Target, a bacterial DinB family protein: MVQRPPEVWMRGAIPGYPALLQPVVHSLLQSLEEVQRHIASVDPERLWARPHGAASAGYHVGHAAGSLDRLLTYARGEQLSAAQFAALKQEGEPDMAPDAAIRLADEFARAIERGLAQVSETSEWTLGEPRAVGRAQLPSTVLGLLFHAAEHTQRHMGQMVITLKIVG

Starting binder, a 120-residue nanobody: QVQLQESGGGLVQAGGSLRLSCAASGSLDDFKYLGWYRQAPGKEREQVAGILLRTVPFYADSVKGRFTISRDNDTVYLQMNSLKPEDTAVYYCAASLYFGTSGGDGYHYWGQGTQVTVSS

The predicted pose of the binder on its target:
């Protein structure tokens, strides 16, 4: 039996990424492993249960995937499309099919893969470039958005884990 | 339990091309890393190219722009163009269930290798 490795940040550099982007990559990969470990056997009732009206585990995972897509769009210097605004409005709708957790985990994995691809194409020299967020044009940077995309995702993974324990 | 088998190696003149294939005996869908390493005589094994998850390729600086890694189902390919004598090595296919830099410990599955020889 192969012993489970430590958290991703303790496993050294991930090939294909510059040093300044390693924390972003480590966090995204850690989030992926947490979804895969914690969601795989969750039935739809537990997945979508709302303890005391708080958000469900399913909502946390789906929202993290959608938010990652939107934050990475801003990191590219782009505005959100009408389709992305529509998707946000529909985000987190419960899916009671028996395979809902598997499909949600796969959807999350694909969002992580797209994020990793974008980060691999991001030059260290651009990390300080200004970026505007949302219709209000709030100021940020390439690095600020990439970091927030990773930490926001991981913050929702922590909320997913505790929600599953509470409804358990 | 996955077995990996390389093919496509051989002798080629500098500037030429070869395409390596790595066939897997089972599904590669659970692997976090798929890739190619090489080892020249008297040198340490080094990473050449890989795919993170299913779709994110990366390359060693020495092969960027010349080599292309790809995957089709349970086969991994390495297209090697503009070959140089320095590319001469045994090329190994590798797969890992975990992210990280551990080569050859308990996390990687290895093929037996295929020889690539580039003559001047």
């Amino acid at each position: 039996m192969v012993q489970r490795p430590p958290e991703v940040w303790m496993r050294g550099a991930i090939p294909g990424y510059p040093a300044l982007l390693q924390p972003v990559v480590h966090s995204l990969l850690q989030s992926l492993e947490e979804v895969q470990r914690h969601i795989a056997s969750v039935d739809p009732e537990r997945l979508w249960a709302r303890p005391h009206g708080a958000a469900s585990a399913g909502y946390h995972v789906g929202h993290a995937a959608g938010s990652l897509d939107r934050l990475l769009t801003y990191a590219r210097g782009e505005q959100l499309s009408a389709a992305q605004f529509a998707a946000l409005k529909q985000e987190g709708e419960p899916d009671m099919a028996p395979d809902a957790a598997i499909r949600l985990a796969d959807e999350f994995a694909r969002a992580i893969e797209r994020g990793l691809a974008q980060v691999s194409e991001t030059s260290e020299w651009t990390l300080g470039e200004p970026r505007a967020v949302g219709r209000a044009q709030l100021p940020s940077t390439v690095l600020g958005l990439l970091f927030h995309a990773a930490e926001h995702t991981q913050r929702h993974m922590g909320q997913m884990v505790i929600t599953l324990k509470i409804v358990g | 339990q996955v077995q990996l088998q390389e093919s496509g190696g051989g002798l080629v003149q500098a500037g030429g091309s070869l395409r390596l294939s790595c066939a897997a005996s089972g599904s590669l869908d659970d692997f976090k890393y798929l890739g190619w390493y090489r080892q020249a005589p008297g040198k340490e094994r080094e990473q050449v190219a890989g795919i993170l998850l299913r779709t994110v390729p990366f390359y060693a600086d020495s092969v960027k722009g010349r080599f292309t890694i790809s995957r089709d189902n349970d086969t991994v390919y390495l297209q090697m163009n503009s070959l140089k004598p320095e590319d001469t090595a045994v090329y190994y296919c590798a797969a890992s269930l975990y992210f990280g830099t551990s080569g050859g410990d308990g996390y990687h599955y290895w093929g037996q290798g295929t020889q690539v020889t580039v003559s001047s």

The site combines a loop region near the target's N terminus (V2, Q3, P5 and R11 through Y17) with two helical patches, one carrying L29, L32, E33 and Q36, the other R110, E113, L116, A117 and S120. Numbering runs sequentially along each chain, without an antibody scheme. All structures and binding outcomes here are computed predictions, not experimental measurements. Each round modifies the parent sequence, the best design so far, and is compared with it.

## Round 1: Y98E+F99I

The calculation strongly disfavors Y98E+F99I in CDR3. In the parent, binder Y98 rests on target P5, and F99 on target L29 and E33. The variant has no reliable pose, so its contacts are unknown. Losing two aromatic rings probably removes useful packing, though the substitutions cannot be judged separately.

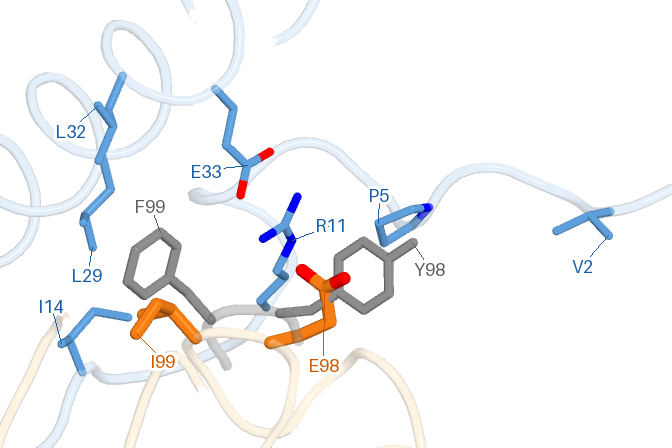
Y98E+F99I near target P5, L29 and E33, with old side chains gray, new ones orange and target residues blue. Here and below, any dashes link polar atoms that lie close in one sampled model; some don't hold up in repeat predictions, and the text doesn't count them.

## Round 2: F99W

F99W leaves predicted binding about the same, and the parent stays. The larger ring trades target L29 and E33 for I14 and P15, and its backbone hydrogen-bonds to target R11. Binder Y98 picks up target E33, but binder L52 and Q47 lose their contacts with the target loop. Gains and losses appear to cancel.

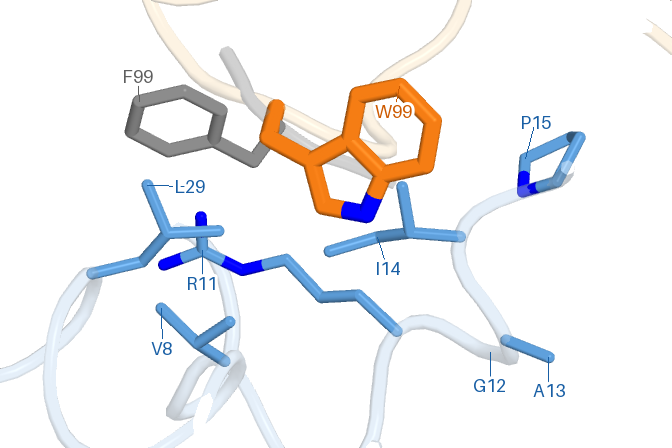
F99W with target R11, I14, P15 and L29.

## Round 3: L52Q+F58V

With L52Q+F58V in CDR2, the nanobody is far less likely to bind, by the model. Binder L52 normally sits against target I14 and Y17, and F58 against target P15 and G16. No dependable pose emerges. A polar amide and a short valine plausibly cover this nonpolar stretch poorly.

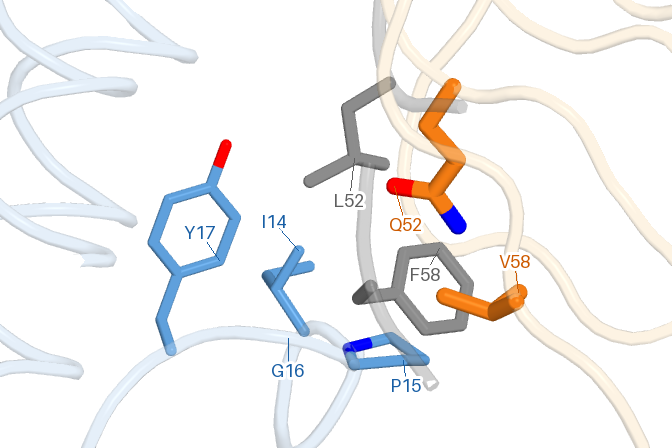
L52Q+F58V beside target I14, P15, G16 and Y17.

## Round 4: G100D+Y107N

G100D+Y107N in CDR3 is predicted to weaken binding. Binder G100 only grazes target R11 and I14, whereas aspartate packs against R11. Binder Y107 lies on target V2 and hydrogen-bonds to the Q3 backbone; asparagine gives up both for target P5. The pose shifts, adding a salt bridge from binder R54 to target E113 but pulling binder L52 off target I14 and Y17. The lost packing may outweigh the gains.

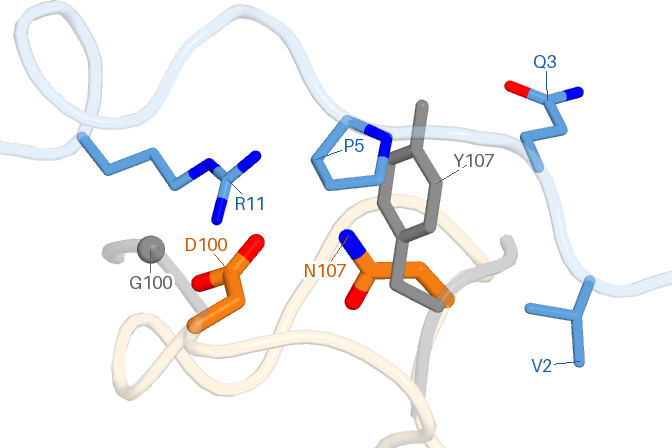
G100D+Y107N near target V2, Q3, P5 and R11, with the old binder laid onto the new pose.

## Round 5: T55P+G100P

T55P+G100P is heavily disfavored by the calculation and yields no trustworthy pose. The original residues hardly meet the target: binder T55 brushes target E113, and binder G100 brushes target R11 and I14. Lost contacts therefore explain little. Proline restricts the backbone and may distort CDR2, CDR3 or both.

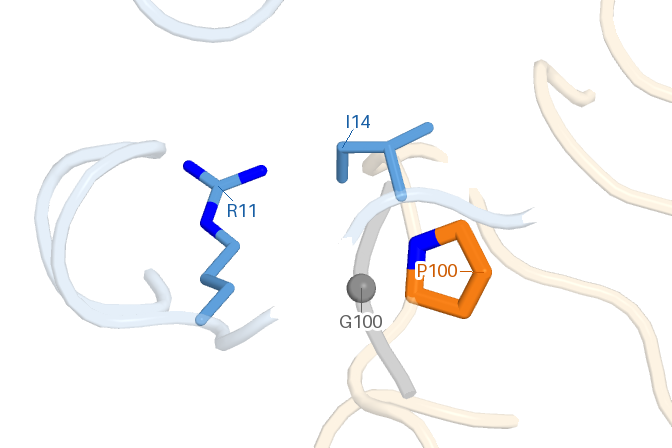
G100P beside target R11 and I14.

## Round 6: V56E+F58W

The model makes V56E+F58W much less likely to bind, and cannot place it with confidence. Binder V56 normally covers target L116 and A117, an unwelcoming surface for a carboxylate, especially with target E113 nearby. Tryptophan may also be too bulky where binder F58 meets target P15 and G16. Either could be responsible.

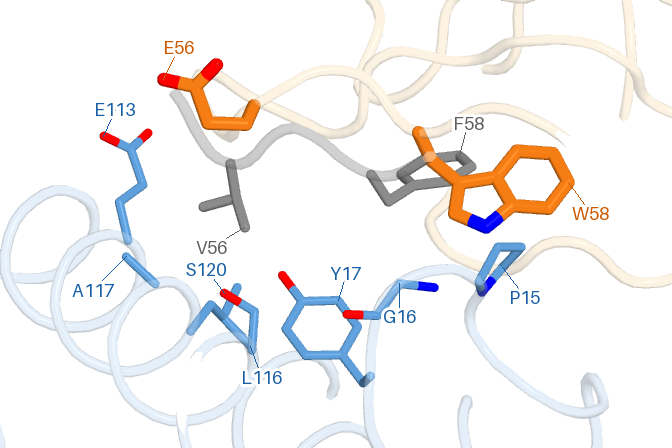
V56E+F58W with target P15, G16, L116 and A117.

## Round 7: T101G+Y107F

Predicted binding weakens with T101G+Y107F. Glycine keeps the backbone hydrogen bond from binder position 101 to target R11 but loses threonine's packing on target A13. Phenylalanine, lacking the hydroxyl, lies along target Q3, R4 and P5 without tyrosine's hydrogen bond or V2 contact. Binder L52 also loses target Y17, and V56 loses target A117, suggesting that the disturbance reaches CDR2.

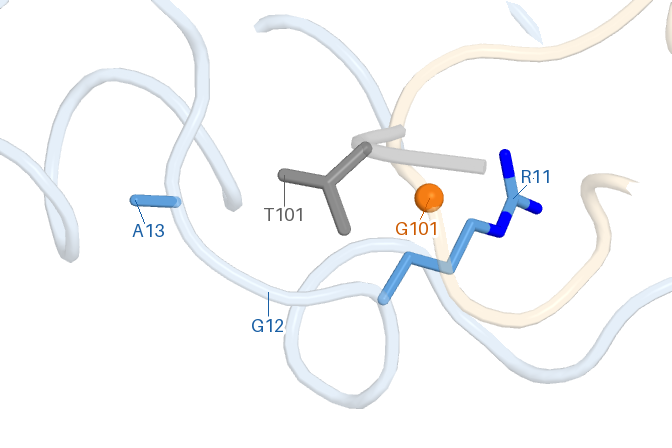
T101G beside target R11, G12 and A13.

## Round 8: V56I

V56I is predicted to strengthen binding and becomes the parent sequence. Isoleucine contacts the same target residues as valine, L116 and A117, and its extra carbon probably fills the patch more fully. Binder R54 also gains a salt bridge with target E113. Here the gain belongs to a single substitution.

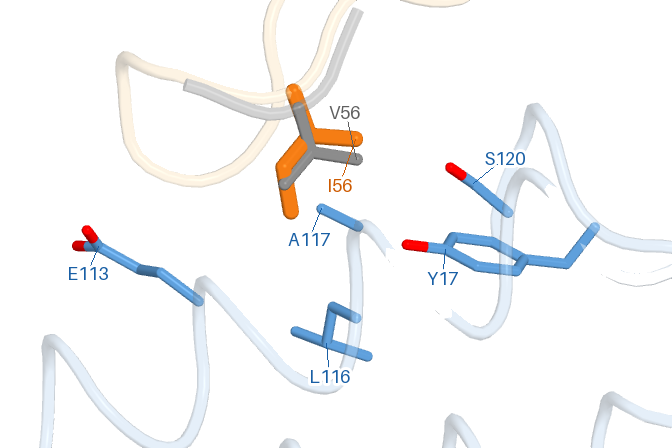
V56I against target L116 and A117, with E113 nearby.

## Round 9: Y33Q+T101G

The calculation favors Y33Q+T101G, and both carry forward. Binder Y33, in CDR1, has no stable target contact, and glutamine only skims target I14. G101 preserves the backbone bond to target R11, which needs no side chain. Binder S102 gains target P15, while binder Q47 loses P15 and F99 loses target V8. T101G has now appeared with opposite outcomes, so its partner substitution or the parent seems to matter.

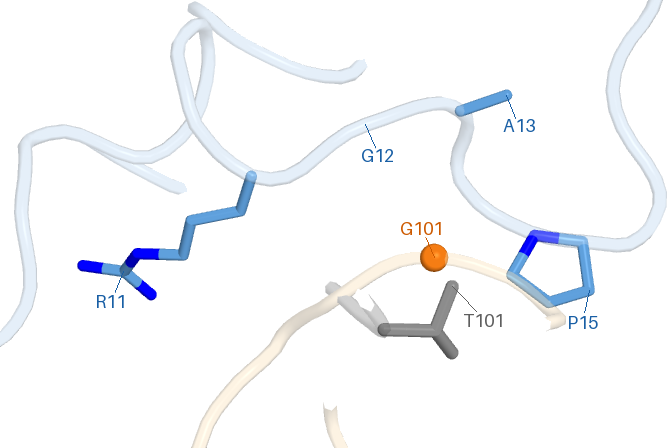
T101G with target R11, A13 and P15.

## Round 10: I56Q+S102V

I56Q+S102V makes the design less likely to bind, by the model. Glutamine abandons isoleucine's packing on target L116 and A117, consistent with a preference for hydrocarbon there. Valine loses both serine's backbone hydrogen bond to target A13 and its contact with P15. The pose moves, bringing binder R54 near the similarly charged target R110.

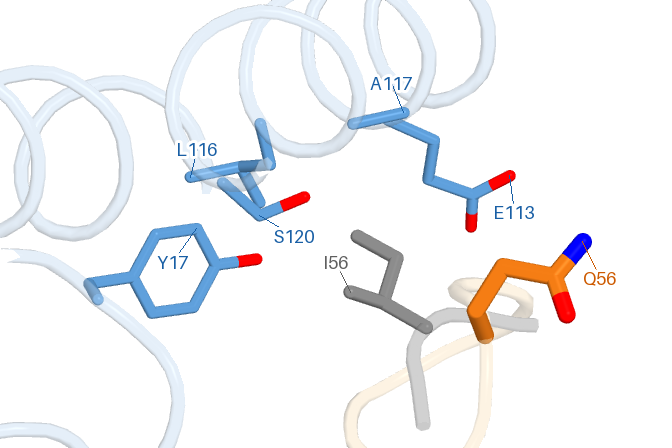
I56Q near target E113, L116 and A117.

## Round 11: H108D

H108D in CDR3 is disfavored by the calculation. Neither histidine nor aspartate makes lasting contact with the target, although binder S102 slips off target P15. The contacts offer little explanation; the new charge may alter how the loop sits.

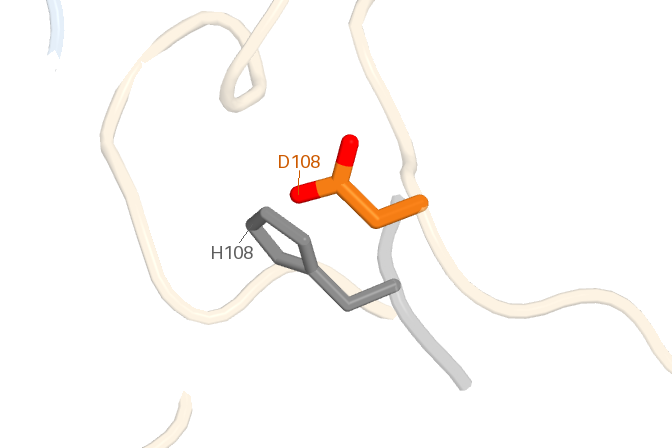
H108D, with no target residue close enough to draw.

## Round 12: T55S+S102A

Binding is predicted to strengthen with T55S+S102A, which becomes the parent sequence. Serine drops binder T55's faint contact with target E113. Alanine only grazes target A13, giving up binder S102's backbone bond there and its packing on target P15. These losses do not explain the gain. Smaller side chains may let the loops settle more comfortably.

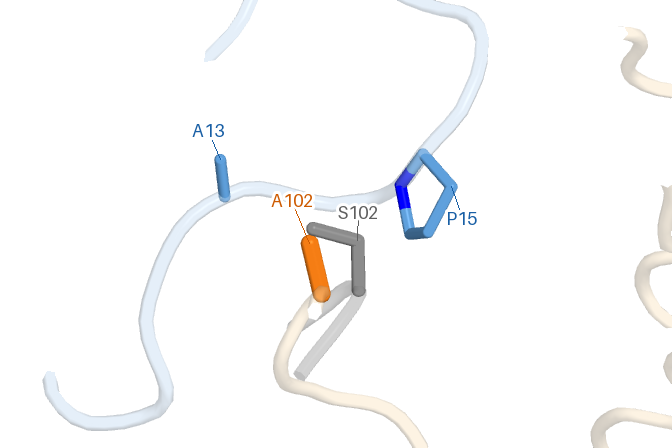
S102A beside target A13 and P15.

## Round 13: K32N+F58H

K32N+F58H is predicted to weaken binding. Binder K32 by now scarcely reaches target Q36, and asparagine forms a hydrogen bond to it. Histidine keeps phenylalanine's contact with target P15 but not G16, and binder L52 loses target Y17. CDR3 gains contacts with target P5, P6 and E33, yet these apparently cannot offset the thinner CDR2 packing.

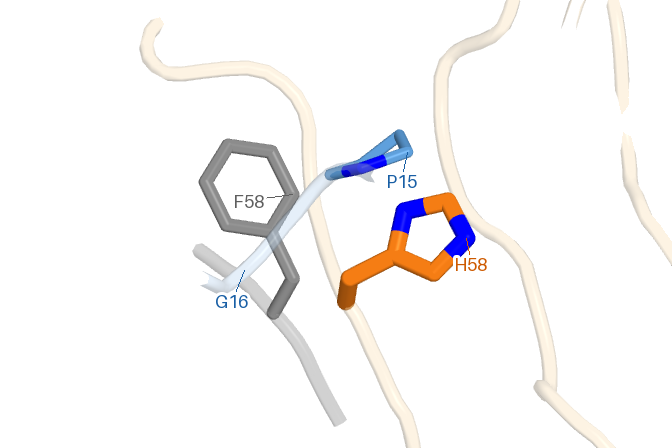
F58H against target P15 and G16.

## Round 14: L52I+R54M

The calculation disfavors L52I+R54M. Isoleucine, branched closer to the backbone, only brushes target I14 and P15, where leucine packs against I14 and Y17. Methionine removes binder R54's possible repulsion with target R110, but also its salt bridge to E113, and makes no consistent contact. Either loss could account for the result.

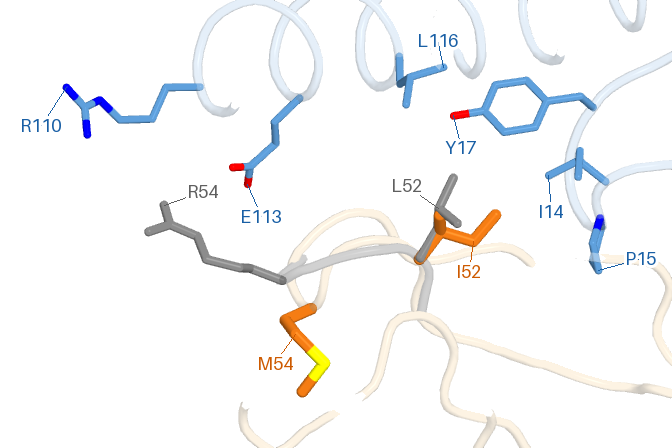
L52I+R54M with target I14, Y17, R110 and E113.

## Round 15: Y98R+G106N

By the model, Y98R+G106N is about as likely to bind as the parent, which is retained. Arginine packs on target P5 as tyrosine does. Binder G106 has no regular target contact, and asparagine just reaches target R11.

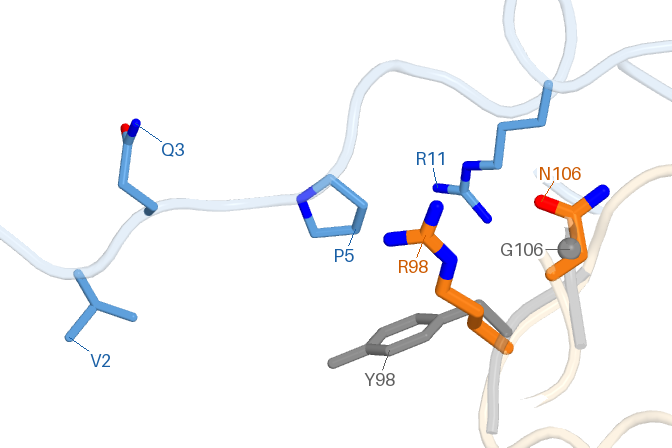
Y98R+G106N near target P5 and R11.

## Round 16: Y98R

Alone, Y98R is predicted to weaken binding. It still contacts target P5, and binder Q47 regains target P15, so the contacts do not explain the decline. A flat ring may suit proline better than a flexible, charged chain does. The comparison with round 15 suggests that G106N offsets this cost.

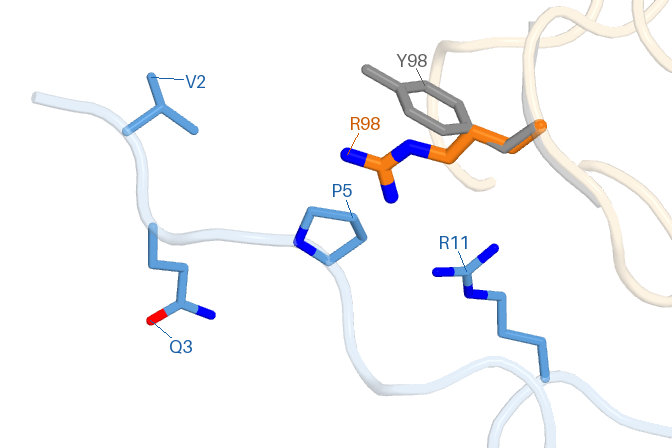
Y98R with target V2, Q3, P5 and R11.

## The final design

The best design comes from round 12 and carries Y33Q+T55S+V56I+T101G+S102A. It has a confidently modelled interface and is far more likely to bind than the start, by the model.

Final sequence: QVQLQESGGGLVQAGGSLRLSCAASGSLDDFKQLGWYRQAPGKEREQVAGILLRSIPFYADSVKGRFTISRDNDTVYLQMNSLKPEDTAVYYCAASLYFGGAGGDGYHYWGQGTQVTVSS

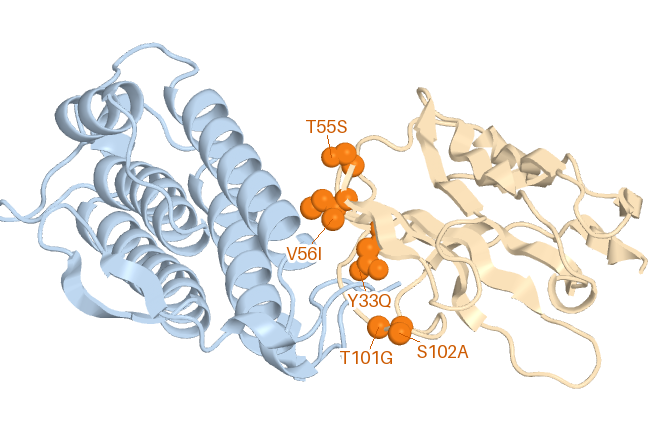
The whole final complex, with the target pale blue, the binder pale orange and side chains that differ from the start as orange spheres.

## What the target wants

The predictions favor a largely nonpolar CDR2: L52 on target I14 and Y17, F58 on target P15 and G16, and I56 on target L116 and A117. Isoleucine at 56 is the only gain isolated to one substitution. Binder R54 supplies a salt bridge to target E113, and L53, never varied, packs on target L32 and E113.

In CDR3, they favor aromatic rings, with Y98 on target P5 and F99 on target L29 and E33; tryptophan is tolerated at 99. Binder positions 99 and 101 hydrogen-bond to target R11 through the backbone. Small residues at 55, 101 and 102 fit well, although each was tested in a pair.

The calculation argues against Y98R alone and H108D. On evidence from paired substitutions, it also discourages polar residues at 52 or 56, isoleucine at 52, replacing R54, F58 or Y107, and proline at 55 or 100.